Engineer: The target is an aldose epimerase from Rhodospirillales.

Target sequence: MLTLTAGASSIVVAPEHGGGLLGWMHGRTPLLRRALPEAAALGNPHALALFPLLPYSNRVGQARFAWQGRDYRLARNFGDSPHTLHGIGWQRPWALARAAPGAVTLTLDHCPDASWPFAFQAELTYSLSAAGLGIAVRLTNRHDAAAPAGLGVHPYFPKAHDPSLRFNATGAWQTGDDALPDRFGPVPADWRHNMARPVSQSRLDNCFTGWDGVATIQAGPASLRIEASGTFRHLQVFTPHWADFFCVEPVSHTPDAVNRPELPAEQAMHVLAPGEALGGIVSLLPAG

Starting binder: SILEILKSLPKDKIEELMFLIRSGGATEKAIEKWARENGIEDTKEFFEFLKDNSQEELFNELMK

Analyst: All structures and binding effects here are model predictions, and experiments might show something different.

Engineer: The first trial makes A26P, I31R and E56K in the binder. Loop residue A26 grazes the target, I31 rests on target W242, and E56 forms a salt bridge with target R34.

Analyst: The predicted loss is large, with no reliable pose. Lysine probably repels R34, and arginine may suit W242 poorly, but the effects cannot be separated.

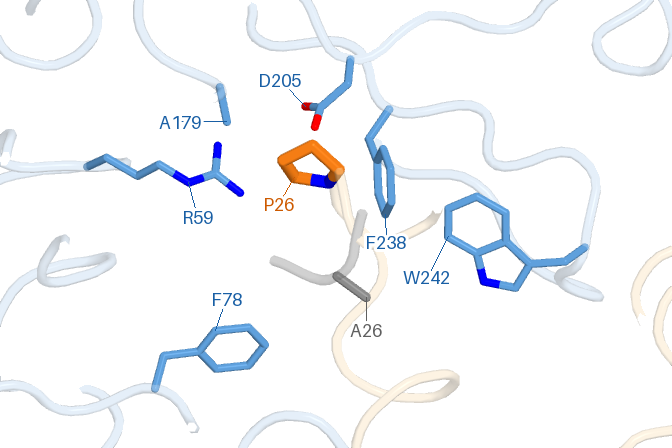
A26P overlaid on the parent's pose near target F78, F238 and W242, with the old side chain gray, the new one orange and target residues blue. In every panel, a dashed line is a polar contact in that particular model; a bond that most other predictions lack is treated as absent in the text.

Engineer: What about F19Y, R22E and L50M? In helix 2, F19 skims target N44 and H46, while R22 pairs with target D244 and lies against R33 and L36. L50 leans on target W242.

Analyst: This variant is predicted to bind more weakly. Y19 adds hydrogen bonds to target H46 and G79, but E22 keeps only its backbone bond to R33, and M50 hardly reaches W242. The lost packing and salt bridge may outweigh the additions.

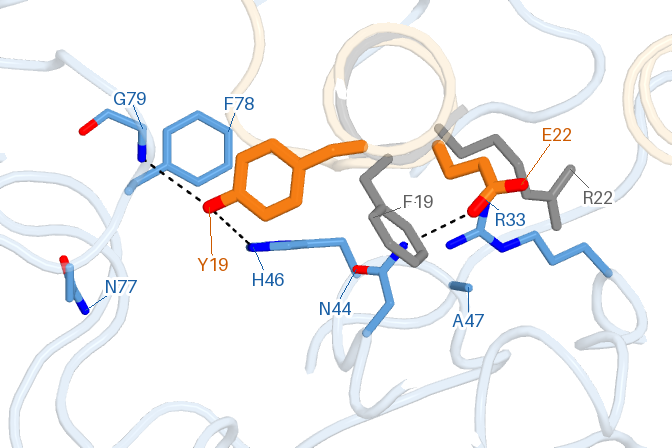
R22E and F19Y beside target R33, H46, F78 and G79.

Engineer: Next come R22Q, G25A and F47K. Loop residue G25 bonds through its backbone to target R59, and F47 covers target H241 and W242.

Analyst: Together they are expected to reduce affinity. Q22 bonds to target N44, and A25 reaches target F78 and L85. However, both K47 and binder E28 lose H241, which may be the cost.

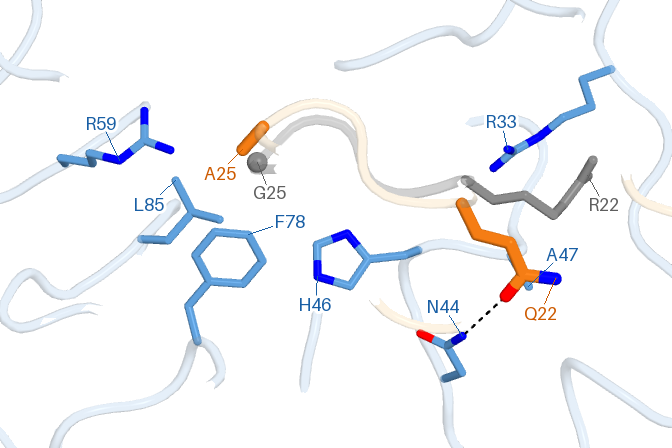
R22Q and G25A near target R33, N44, F78 and L85.

Engineer: And E61L alone? That helix 5 glutamate has no lasting contact with the target.

Analyst: It is a predicted gain and becomes the parent sequence. Leucine makes no steady contact either. Binder Q55 trades a hydrogen bond to target W242 for packing on F245, but the contacts offer no clear explanation.

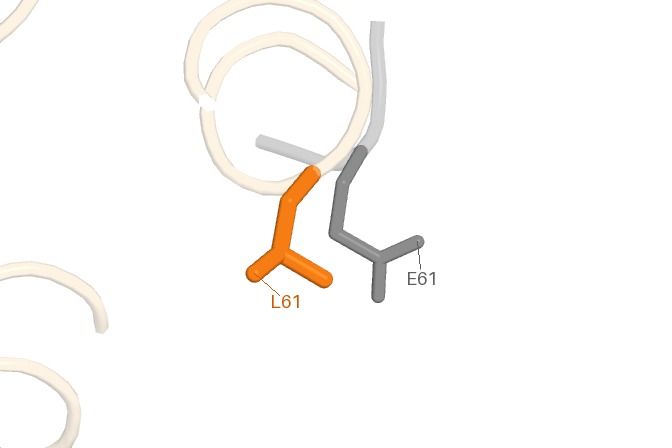
E61L, with no target residue close enough to draw.

Engineer: How do S23Y, E28R and S54K fare? S23 sits against target H46 and F78, E28 hydrogen-bonds to target H241, and S54 brushes target D244.

Analyst: They rank far worse, and no convincing complex forms. Tyrosine may crowd the loop, or arginine may be a poor partner for H241.

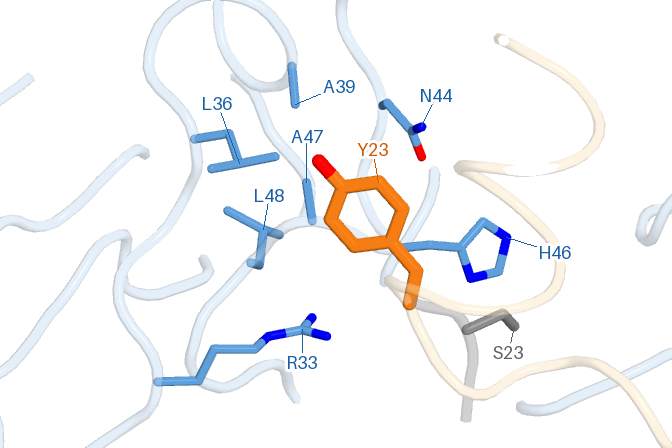
S23Y overlaid on the parent's pose near target R33, N44 and H46.

Engineer: Take R22M, F47K and Q55N. R22 now touches target R33, R34 and L36, F47 covers H241 and W242, and Q55 meets target D244 and F245.

Analyst: A much weaker binder is expected, without a dependable pose. F47K appears in a second loss, suggesting that the aromatic ring matters, though it never changes alone.

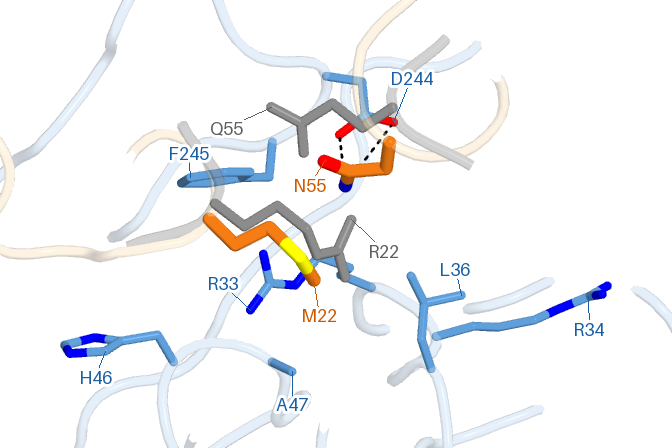
R22M and Q55N near target R33, L36, D244 and F245.

Engineer: What of E28M, E56D and F59H? E28 bonds to target H241, E56 pairs with target R34, and F59 lies on target L36 and E38.

Analyst: The set is predicted to bind more weakly. M28 packs against H241 and W242 without the hydrogen bond, and H59 loses E38. D56 drops the salt bridge, probably because aspartate is too short.

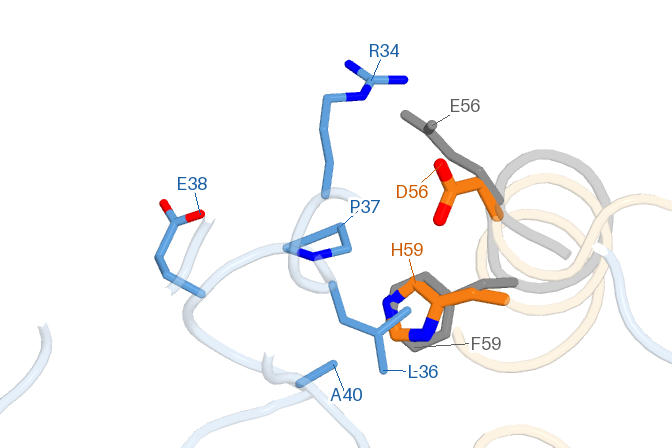
F59H and E56D beside target R34, L36 and E38.

Engineer: Suppose the mutations are G25S, E28K and Q55N, where the old residues bond to target R59, H241 and D244 respectively.

Analyst: That is a large predicted loss. S25 adds a hydrogen bond to target H86, but K28 leaves H241 for W242, and N55 loses target F245. Both trials with a positive residue at binder position 28 fare badly, so that charge may be unwelcome.

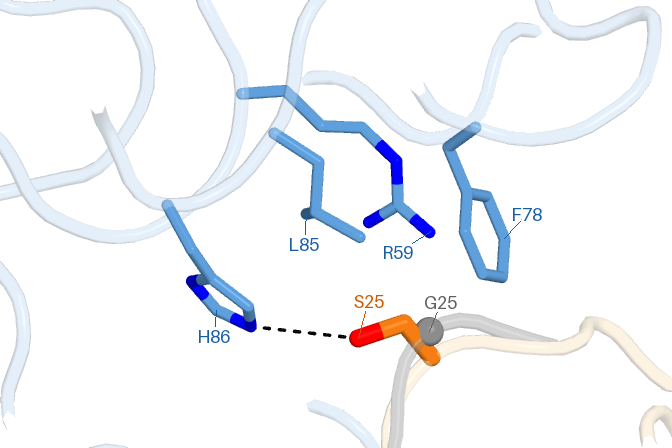
G25S among target R59, F78, L85 and H86.

Engineer: Now R22M, E28Q and F59W. R22 lies close to the like-charged target R33, E28 bonds to target H241, and F59 rests on target L36 and E38.

Analyst: These are expected to enhance affinity, and all three enter the parent sequence. M22 keeps the backbone bond to R33 and touches target A47. Q28 retains the H241 bond and adds W242, while W59 extends to target A39 and L42. Broader packing and less repulsion plausibly help, although R22M also appears in an earlier loss.

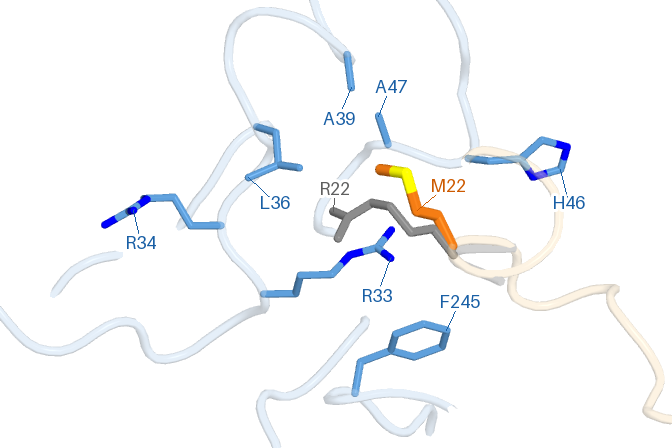
R22M near target R33, L36 and A47.

Engineer: What happens with G25D, I31Q and F47L? G25 holds target R59 through its backbone, and I31 and F47 both press on target W242.

Analyst: The design ranks far worse and has no trustworthy pose. Weakening two hydrophobic contacts with W242 could explain it, leaving the aspartate's own effect unclear.

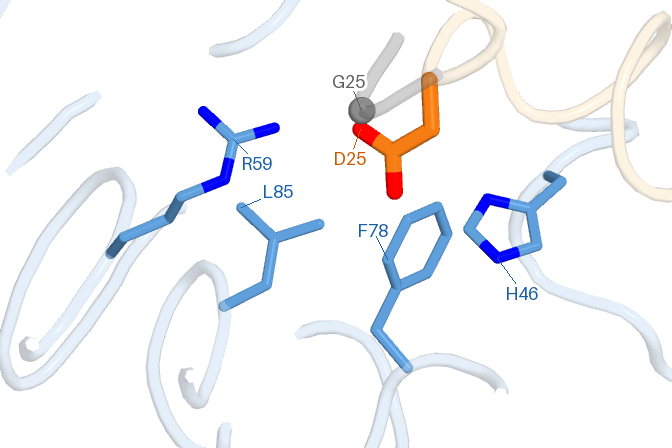
G25D overlaid on the parent's pose near target R59, F78 and L85.

Engineer: And S23P by itself? The serine now hydrogen-bonds to target H46 and touches F78.

Analyst: This one mutation is expected to reduce affinity sharply, leaving no credible pose. Proline lacks both the hydroxyl and the backbone NH, and it may distort the loop.

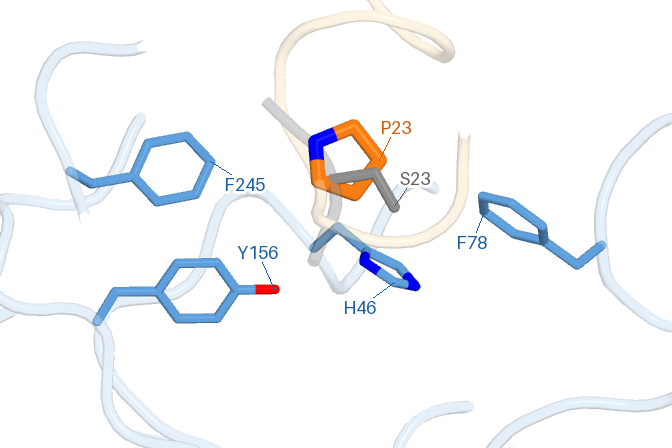
S23P near target H46, F78 and Y156.

Engineer: Consider G25D, S54T and Q55N. G25 has only its bond to target R59, S54 grazes target D244, and Q55 contacts target R33, D244 and F245.

Analyst: The variant is predicted to bind more tightly and becomes the parent sequence. D25 keeps R59, packs against target F78, L85 and H86, and hydrogen-bonds to H86 and H154, despite the nearby negative E249. T54 settles against D244, and N55 gives up R33 and F245 but adds a bond to D244. These polar contacts probably help, and the earlier losses with G25D or Q55N may reflect their companion mutations.

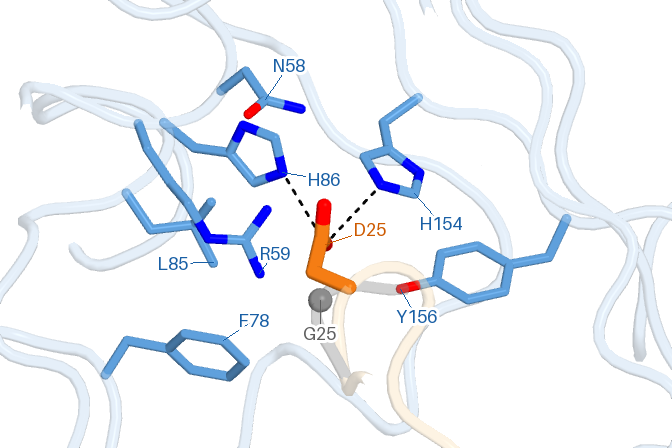
G25D among target R59, F78, H86 and H154.

Engineer: How about M22F, S23P and D25G? M22 bonds to target R33, S23 to target H46, and D25 to target R59, H86 and H154.

Analyst: A large loss is predicted, with no reliable placement. S23P was enough for that in the previous parent, so little can be inferred about the other two.

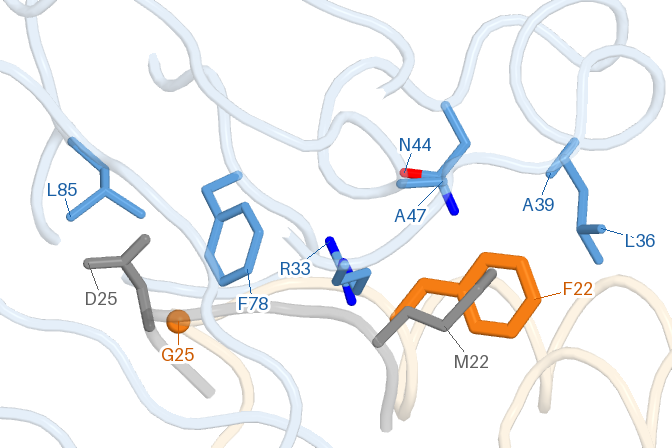
D25G and M22F near target R33, L36, F78 and L85.

Engineer: Then F19M, D25N and I31N? F19 lies on target A39, L42 and N44, D25 bonds to the two target histidines, and I31 touches target W242.

Analyst: They rank far worse, again without a convincing complex. Losing hydrophobic surface at binder positions 19 and 31 may contribute, as may losing the charge at 25.

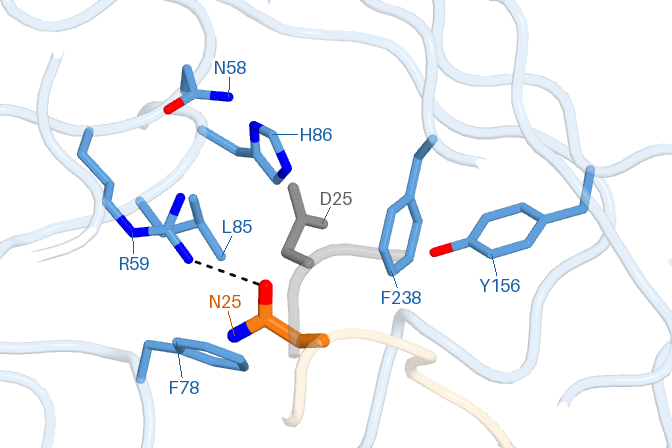
D25N near target R59, F78 and H86.

Engineer: Next are F47L, E56Y and W59F. F47 covers target H241 and W242, E56 pairs with target R34, and W59 spans target L36, E38 and A39.

Analyst: This is expected to be a much weaker binder. F59 keeps those same neighbors, but Y56 loses the salt bridge, L47 loses H241, and binder Q28 no longer bonds to H241. The changes at R34 and H241 seem the likelier causes.

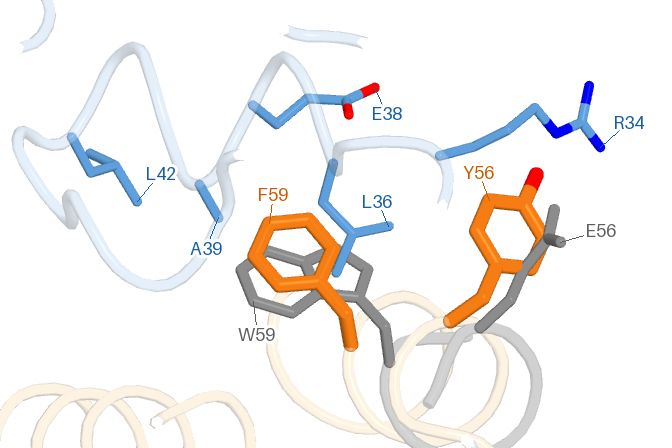
W59F and E56Y beside target R34, L36, E38 and A39.

Engineer: What about D25A, K51S and W59Y? D25 bonds to target R59, H86 and H154, K51 skims target H241 and W242, and W59 reaches target L36, E38 and A39.

Analyst: They are predicted to bind far more weakly. S51 remains peripheral, and Y59 loses A39. A25 keeps R59, F78 and L85 but neither histidine, which probably matters.

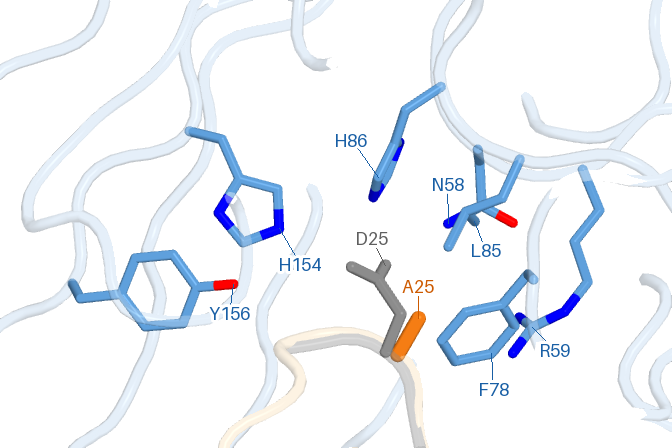
D25A among target R59, F78, H86 and H154.

Engineer: Which design is best overall?

Analyst: The parent sequence carrying R22M, G25D, E28Q, S54T, Q55N, F59W and E61L. It ranks far better than the start, and its predicted interface is confident.

Final binder: SILEILKSLPKDKIEELMFLIMSGDATQKAIEKWARENGIEDTKEFFEFLKDNTNEELWNLLMK

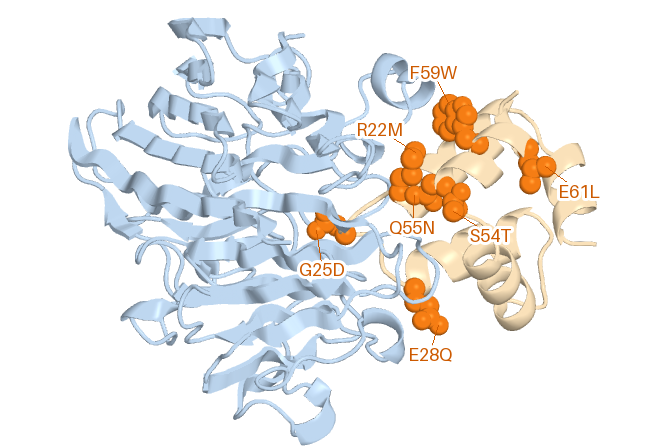
The final complex, with the target pale blue, the binder pale orange and the changed side chains as orange spheres.

Engineer: So what does this target want from a binder?

Analyst: The predictions favor a binder loop with serine at 23 against target H46, G24 bonding to target Y156, and aspartate at 25 reaching target R59, H86 and H154. They favor hydrophobic I31, F47 and L50 around target W242, with glutamine at 28 bonding to H241.

Elsewhere, binder F19 and W59 cover the patch around target A39, and neutral M22 sits beside target R33. Binder T54 and N55 meet target D244, while E56 and K33 form salt bridges with target R34 and D80 respectively.

The clearest thing to avoid is proline at binder position 23. Positive charge at 28, polar residues at 31, and replacing F47 or E56 also look unfavorable, though that evidence comes only from combined mutations.